Engineer: The target is a HEPN domain-containing protein from Thermococcus, possibly just one domain of it: MEVAKYSLWDMLDSLKGAEDRNDPSSGYLYHLALSRALEVYSKFLGVEIPPASKVCHLFGDKGFRKAYMFGEFPDREFVGLFLNALERSKAENLERVITHIFKRMGGFNINGWRLRTKALDSL

The starting binder is a nanobody, numbered sequentially along its chain: QVQLQESGGGLVQAGGSLRLSCKASGITVSKNAMTWYRQAPGKERELVALITDLGFISTVDSVKGRFTISRDNVQNTVYLEMNNLKPEDTAVYYCNAFNFDTFVEYWGQGTQVTVSS

This is the structural model for those sequences.
């Protein structure tokens, strides 16, 4: 889990840089990082990763969830943050998703992503 | 079977340089997040440098500008180039591989780095 948190934070930091430069890759990095955040968090919660083609319906429509035989995602706040990030592709919205899941996953020193020797023993 | 084999450790004077190698088998380094960790006696293991499966690189602040992580996809090997070594860099250095598709983590057995003053 520690490497997953660092990797997600590195992707977010790279995205912020790409956005600042108006780099054409920023949209690609955004959605790649958002997808990885969903995968990481789903694995942490022990739930099935929602398929990309159906995630909006699986998160937003109980009837579709039942018809597709998919359980309710066990974190409603995450669902709201994730759906907002899908609709509005800005690094700040991805950051809200990432910081939310890090808090749920036992914390992360956001100011010290560089981990100035403080152990991440609270995973 | 996955194996990570570290080498290149040893005794070096302060201000000196070492290059650590992590030879991988059973996995492809370019398809994993590859990480160097270190553990000093009586301390917890800490992350030192990371190269992601997407090729993004970061390092912990205490080694920034002194340590460089890199990989050679042909040799399936990850390196940690350590320059301007200090006594506080003394530790066992571990190679780690993490696969985002499987969520499986692999560890090497470590290599000792000792920096004398």
């Amino acid at each position: 889990m520690e490497v997953a948190k660092y990797s997600l934070w590195d992707m977010l930091d790279s995205l912020k840089g790409a956005e600042d430069r108006n780099d054409p890759s920023s949209g690609y990095l955004y959605h790649l990082a958002l997808s990885r955040a969903l995968e990481v968090y789903s694995k942490f919660l022990g739930v099935e990763i929602p398929p990309a083609s159906k995630v909006c319906h699986l998160f937003g429509d109980k009837g579709f969830r039942k018809a597709y035989m998919f359980g309710e995602f066990p974190d409603r706040e995450f669902v709201g943050l994730f759906l907002n990030a899908l609709e509005r592709s800005k690094a700040e919205n991805l950051e809200r998703v990432i910081t939310h899941i890090f808090k749920r996953m036992g914390g992360f020193n956001i100011n010290g992503w560089r981990l100035r020797t403080k152990a991440l023993d609270s995973l | 079977q996955v194996q990570l084999q570290e080498s290149g450790g040893g005794l070096v004077q302060a201000g000196g340089s070492l290059r650590l190698s992590c030879k991988a088998s059973g996995i492809t380094v370019s398809k994993n997040a590859m990480t160097w960790y270190r553990q000093a006696p009586g301390k917890e293991r800490e992350l030192v440098a990371l190269i992601t499966d997407l090729g993004f690189i970061s390092t912990v602040d205490s080694v920034k500008g002194r340590f460089t992580i890199s990989r050679d996809n042909v040799q399936n090997t990850v390196y940690l180039e350590m320059n301007n070594l200090k006594p506080e860099d003394t530790a066992v250095y571990y190679c780690n591989a993490f696969n985002f598709d499987t969520f499986v983590e692999y560890w090497g057995q470590g290599t000792q780095v000792t920096v004398s003053s």

Where does it sit?

Analyst: Mainly on a helical surface. Binder F98, F100 and F103 in CDR3 cover a patch including target V3, A4 and V40. In CDR2, D53 forms a salt bridge with target R36, while framework residues reach target Y6 and R114. All structures and effects here are computed by structure prediction, not measured. Each trial is compared with the template, the best design so far.

Engineer: What does F56V+S58E+D101S+F103M do?

Analyst: Binder F56 rests on target S14 and L29, S58 hydrogen-bonds to D10, D101 grazes K43, and F103 covers M1, V40 and K43. Predicted affinity is lower, with no reliable pose. Two aromatic rings go and an acid arrives near target D10, but their effects cannot be separated.

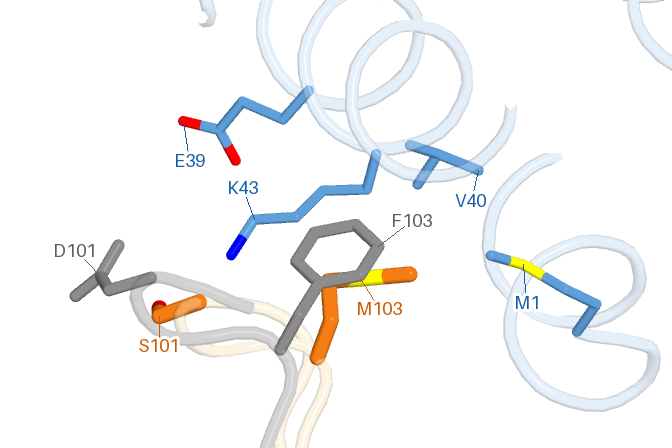
F103M and D101S near target M1, E39, V40 and K43, with old side chains gray, new ones orange and target residues blue. Throughout, dashed lines are the polar contacts of just the one model drawn; the text follows the consensus of the predictions, so the two can differ.

Engineer: And F56W+F103M?

Analyst: These replace the same rings, over target S14 and L29 and over M1, V40 and K43. The modelled interaction gets weaker, again without a dependable pose. F103M is common to both trials, so flexible methionine may be a poor substitute for that ring.

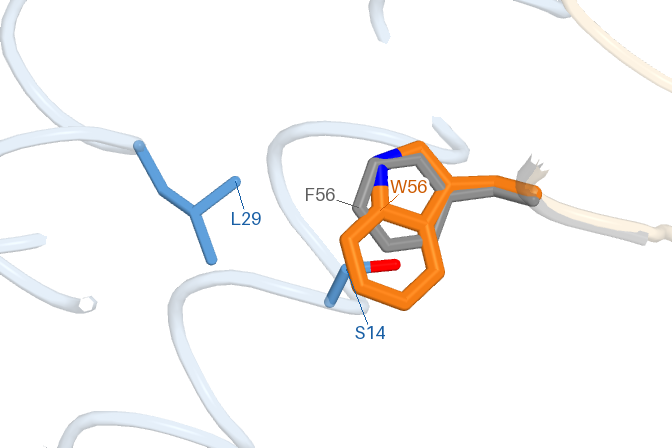
F56W laid onto the template's pose, beside target S14 and L29.

Engineer: What about F103W alone?

Analyst: It enlarges the ring lying on target M1, V40 and K43. Predicted affinity is higher, and this becomes the template. W103 contacts target A4, V40 and K43, and binder D101 gains a backbone hydrogen bond to K43. The broader ring probably covers this patch better, including lysine's hydrocarbon stem.

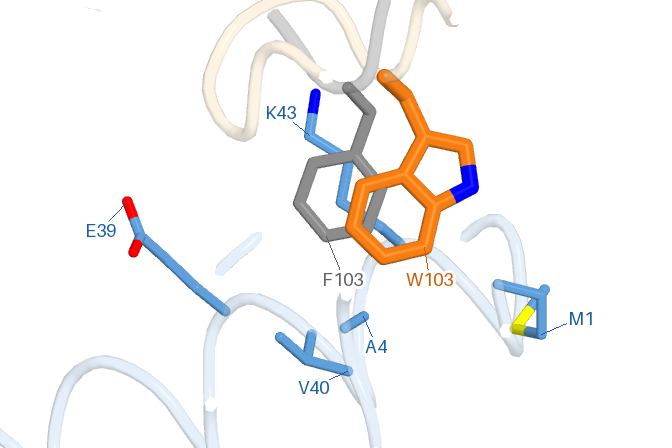
F103W among target M1, A4, E39, V40 and K43.

Engineer: How does S58G+F100L fare?

Analyst: Binder S58 bonds to target D10 and touches W113; F100 sits among A4, S7, R36 and V40. The modelled interaction gets much weaker, and the placement is uncertain. Losing either the hydroxyl or the ring could be responsible.

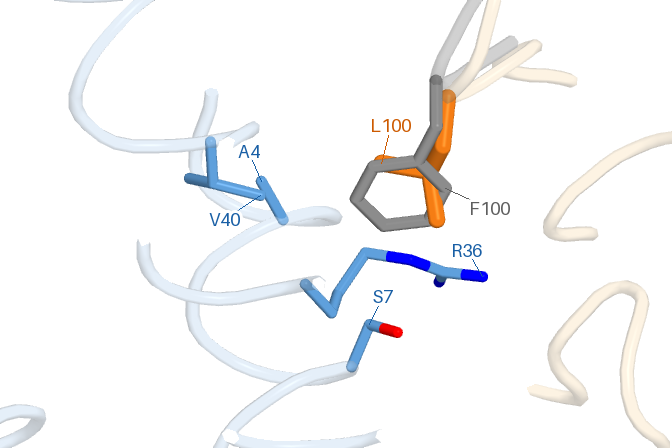
F100L with target A4, S7, R36 and V40.

Engineer: Take M34N+F100L+W103F+V104E.

Analyst: Binder M34 and V104 have no persistent target contacts, while F100 and W103 share target A4 and V40. Predicted affinity is far lower, with no trustworthy pose. Both rings shrink or disappear, and position 34 usually faces a nanobody's core, where asparagine could disturb folding.

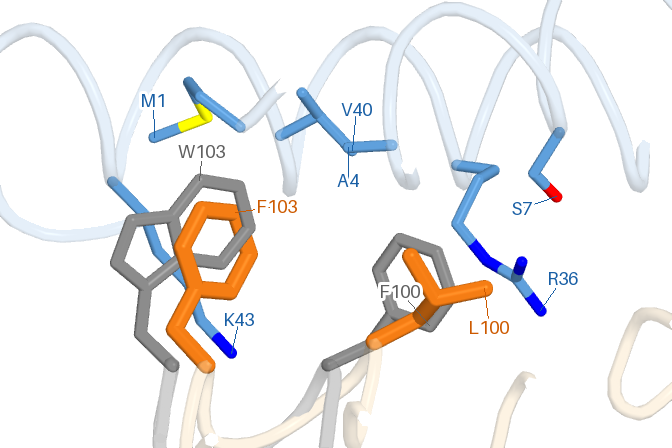
F100L and W103F near target A4, R36, V40 and K43.

Engineer: And S58L+F100Q?

Analyst: The serine bonds to target D10, and the phenylalanine contacts A4, S7, R36 and V40. The result is a much weaker modelled interaction and no settled pose. Leucine cannot keep that hydrogen bond, and polar glutamine probably suits the partly nonpolar site poorly.

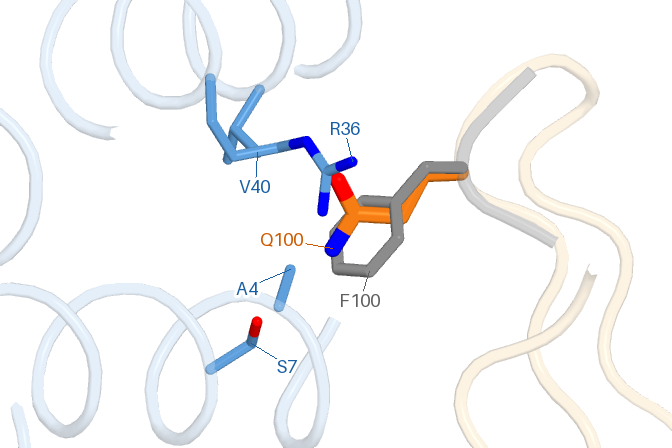
F100Q laid onto the template's pose, near target A4, S7, R36 and V40.

Engineer: What happens with T35Y in CDR1?

Analyst: Binder T35 only brushes target V3. Predicted affinity is much lower, and no pose is convincing. A light contact need not mean spare room: tyrosine probably crowds the target or neighbouring binder residues.

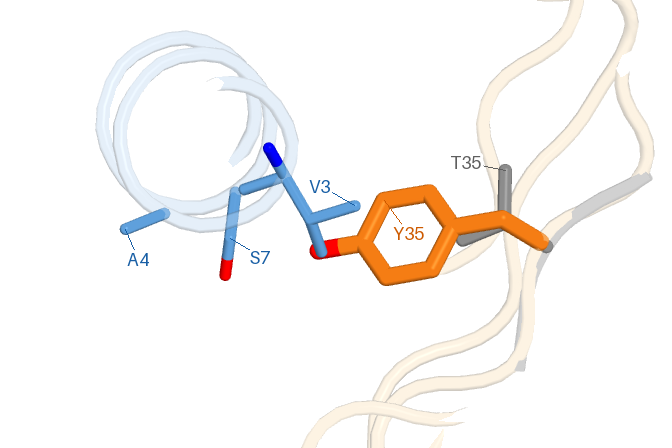
T35Y laid onto the template's pose, near target V3, A4 and S7.

Engineer: How about T52N+S58G?

Analyst: Binder T52 leans on target S7, while S58 contacts D10 and W113. The modelled interaction gets stronger, and both edits are kept. N52 hydrogen-bonds to target S7, and G58 hardly touches anything. Binder L50 trades target Y6 for V3, S7 and W113, while L54 loosens from M11 and L32. The new bond and a repositioned CDR2 may both help. Since glycine is tolerated here, F100L looks the likelier cause of the S58G+F100L loss.

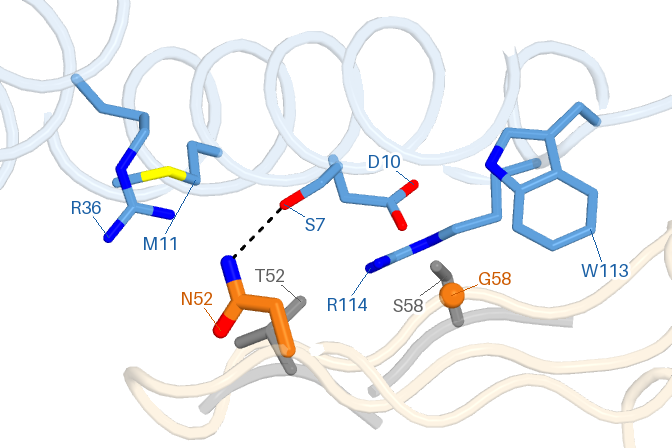
S58G and T52N with target S7, D10, W113 and R114.

Engineer: What of N52D+G58S+F100L+D101S?

Analyst: Binder N52 bonds to target S7, G58 skims D10, F100 covers A4, R36 and V40, and D101's backbone bonds to K43. Predicted affinity is lower. D52 keeps the S7 bond, S58 regains D10, and S101 adds a bond to E39. However, L100 loses target V40, and L50 slips back to Y6. Extra hydrogen bonds may not make up for poorer packing.

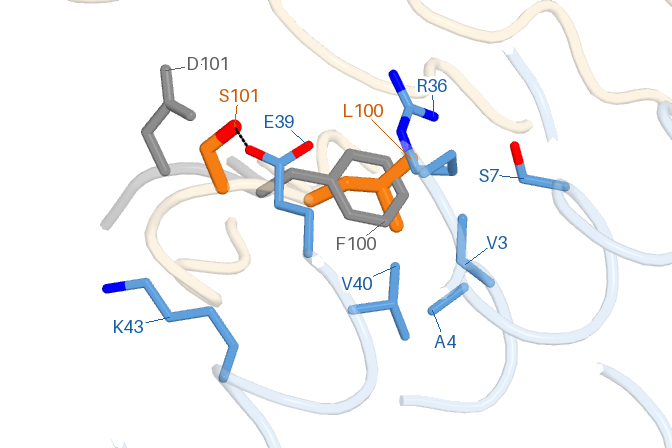
F100L and D101S near target A4, R36, E39, V40 and K43.

Engineer: What does L54F do?

Analyst: Binder L54 makes only glancing contact with target M11 and R36. Predicted affinity is essentially unchanged, so the template stays. F54 lies against target M11, L32 and R36; the contacts do not explain why this fuller packing brings no gain.

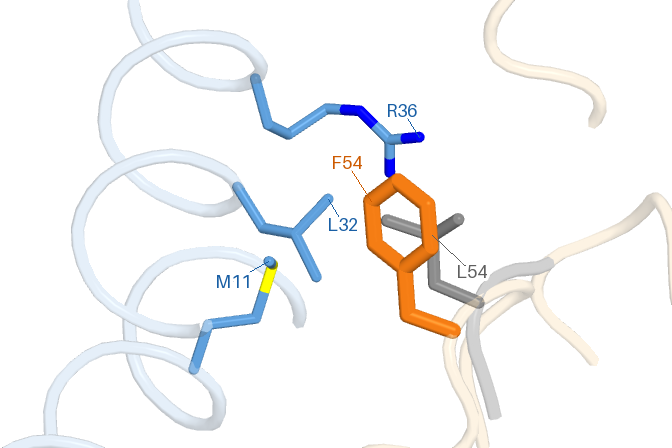
L54F beside target M11, L32 and R36.

Engineer: And D53N?

Analyst: Binder D53 forms the salt bridge with target R36. The modelled interaction becomes far weaker, leaving no reliable pose. Asparagine is nearly the same size but neutral, which suggests the charge pairing anchors CDR2.

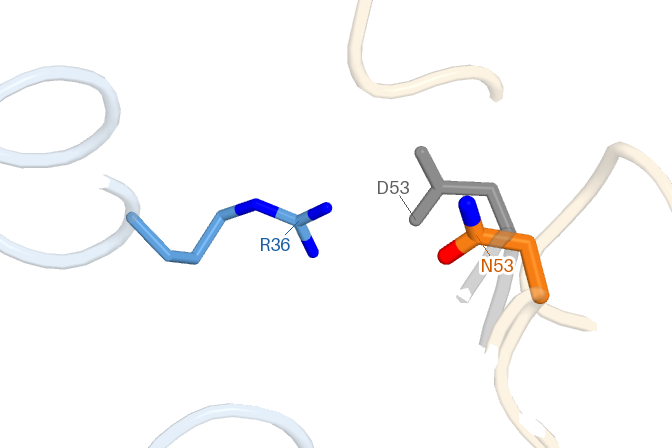
D53N beside target R36.

Engineer: How does D101S do by itself?

Analyst: Binder D101 bonds to target K43 through its backbone. Predicted affinity is higher, and the edit joins the template. S101 keeps that bond, so the contacts do not explain the gain. Removing a negative charge near target E39 may ease repulsion.

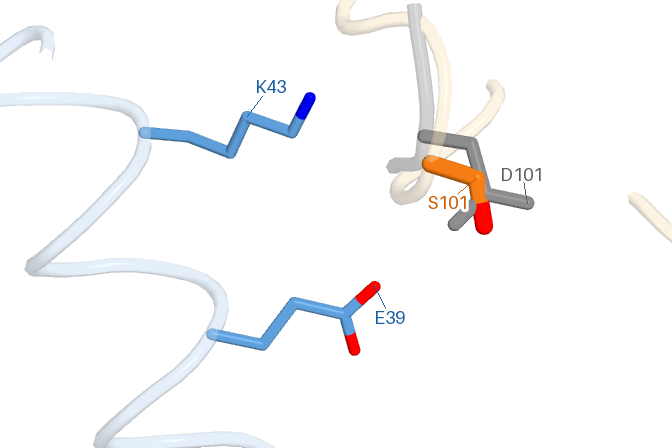
D101S near target E39 and K43.

Engineer: Consider L50M+W103F.

Analyst: Binder L50 nestles against target V3, S7 and W113; W103 spans M1, A4, V40 and K43. Here the modelled interaction gets much weaker. M50 touches only target Y6 and S7, and F103 only V40 and K43. The smaller ring probably contributes, given the earlier F103W result, and lost packing at 50 may add to it.

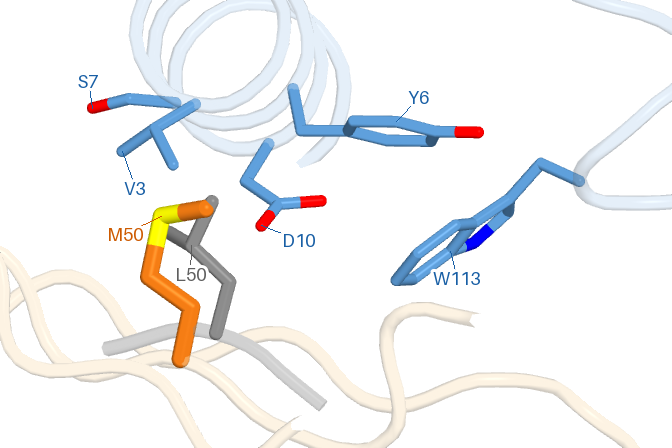
L50M among target V3, Y6, S7, D10 and W113.

Engineer: What about F56V alone?

Analyst: Binder F56 now covers target M11, S14 and L29. The modelled interaction stays about level, and the edit is not kept. V56 contacts target D10 and M11, while binder L54 settles onto M11 and L32, perhaps compensating for the missing ring.

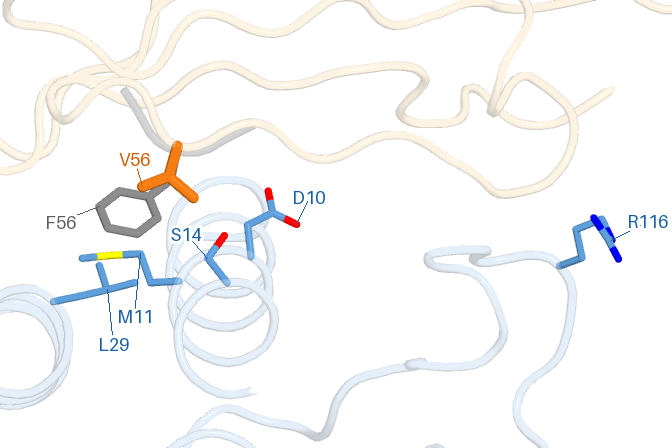
F56V near target D10, M11, S14 and L29.

Engineer: And A33V+T35F+L54Y+F98L?

Analyst: Binder A33 and T35 graze target V3, L54 lightly touches M11, L32 and R36, and F98 rests on M1, V3 and A4. Predicted affinity is far lower, and the pose is unresolved. T35F echoes T35Y, suggesting crowding again, though the other edits could also hurt.

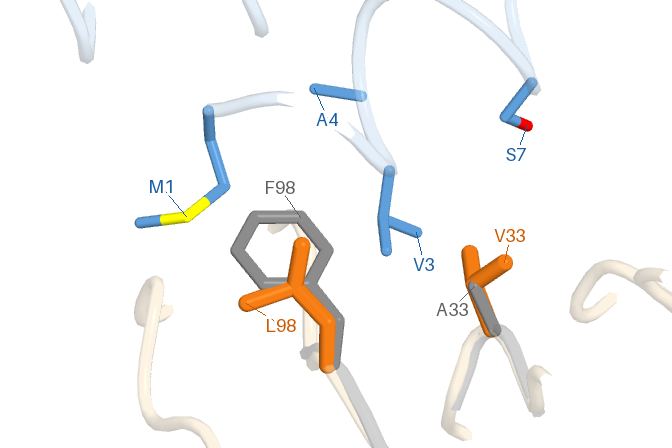
F98L and A33V laid onto the template's pose, near target M1, V3, A4 and S7.

Engineer: How does L54F+F56V+T59N+V104I fare?

Analyst: Binder L54 skims target M11, L32 and R36, F56 covers M11, S14 and L29, T59 brushes W113 and R114, and V104 has no lasting contact. The modelled interaction gets stronger, making this the template. F54 packs against target M11, L32 and R36, and V56 against D10 and M11. N59 forms a backbone-to-backbone hydrogen bond with target R114; I104 stays clear. L54F and F56V were each neutral alone, so the gain may come from their pairing or from the other edits.

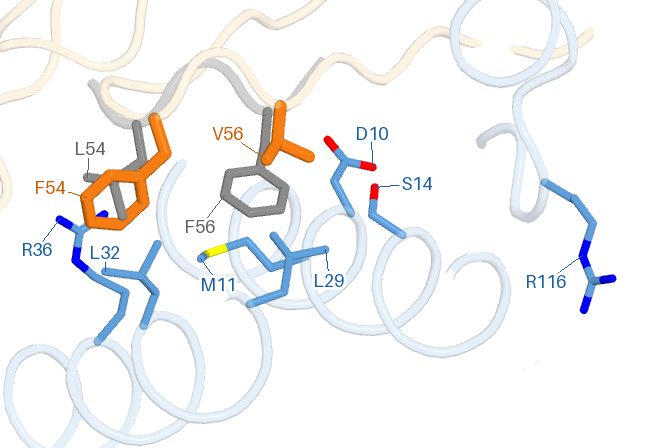
F56V and L54F with target D10, M11, L29, L32 and R36.

Engineer: What does L50H+F100K do?

Analyst: Binder L50 contacts target V3, S7 and W113, and F100 contacts A4, R36 and V40. Predicted affinity is much lower, with no credible pose. Both edits put polar groups into packed sites, and lysine may also repel target R36.

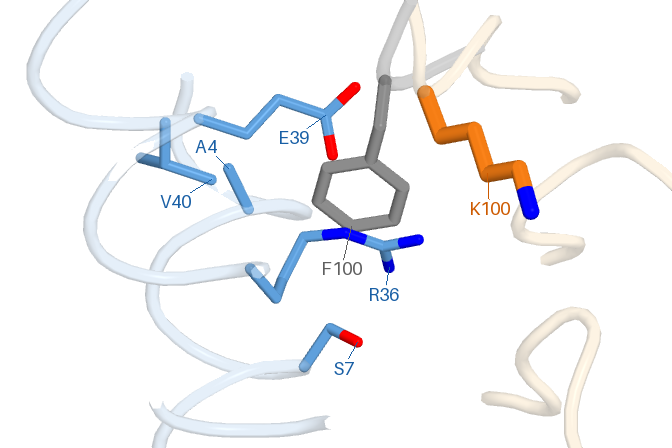
F100K laid onto the template's pose, near target A4, R36, E39 and V40.

Engineer: Which design comes out best overall?

Analyst: The one carrying T52N+L54F+F56V+S58G+T59N+D101S+F103W+V104I. Its modelled interface is confident, and its predicted affinity is far higher than the start's: QVQLQESGGGLVQAGGSLRLSCKASGITVSKNAMTWYRQAPGKERELVALINDFGVIGNVDSVKGRFTISRDNVQNTVYLEMNNLKPEDTAVYYCNAFNFSTWIEYWGQGTQVTVSS

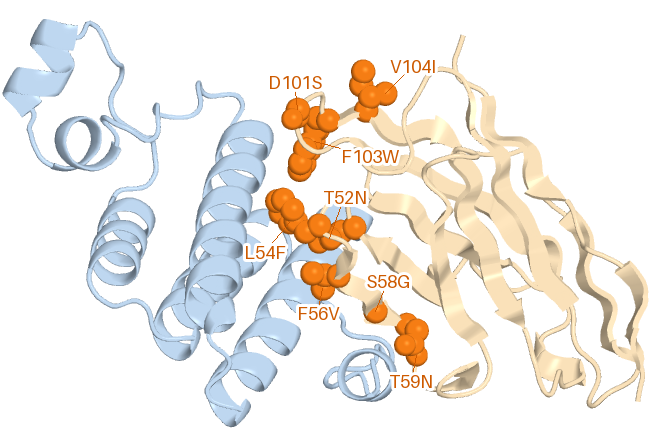
The final complex, with the target pale blue, the binder pale orange and side chains that differ from the start as orange spheres.

Engineer: So what does this target want from a binder?

Analyst: The predictions favor aromatic CDR3 side chains over target V3, A4 and V40: tryptophan at binder 103, with phenylalanines at 98 and 100. They also favor aspartate at 53 facing target R36, and serine over aspartate at 101. The single edits at 53, 101 and 103 give the clearest evidence.

Support from combined edits is less direct. They favor binder L50 against target V3 and W113, N52 bonding to S7 alongside G58, and F54 with V56 around M11. Backbone bonds from binder N59 and D61 to target R114 and G112 extend the modelled interface.

The things to avoid are neutralizing binder 53, putting a bulky ring at 35 and shrinking 103. Every variant replacing F100 also has lower predicted affinity, though always with other edits present, so that ring is best kept.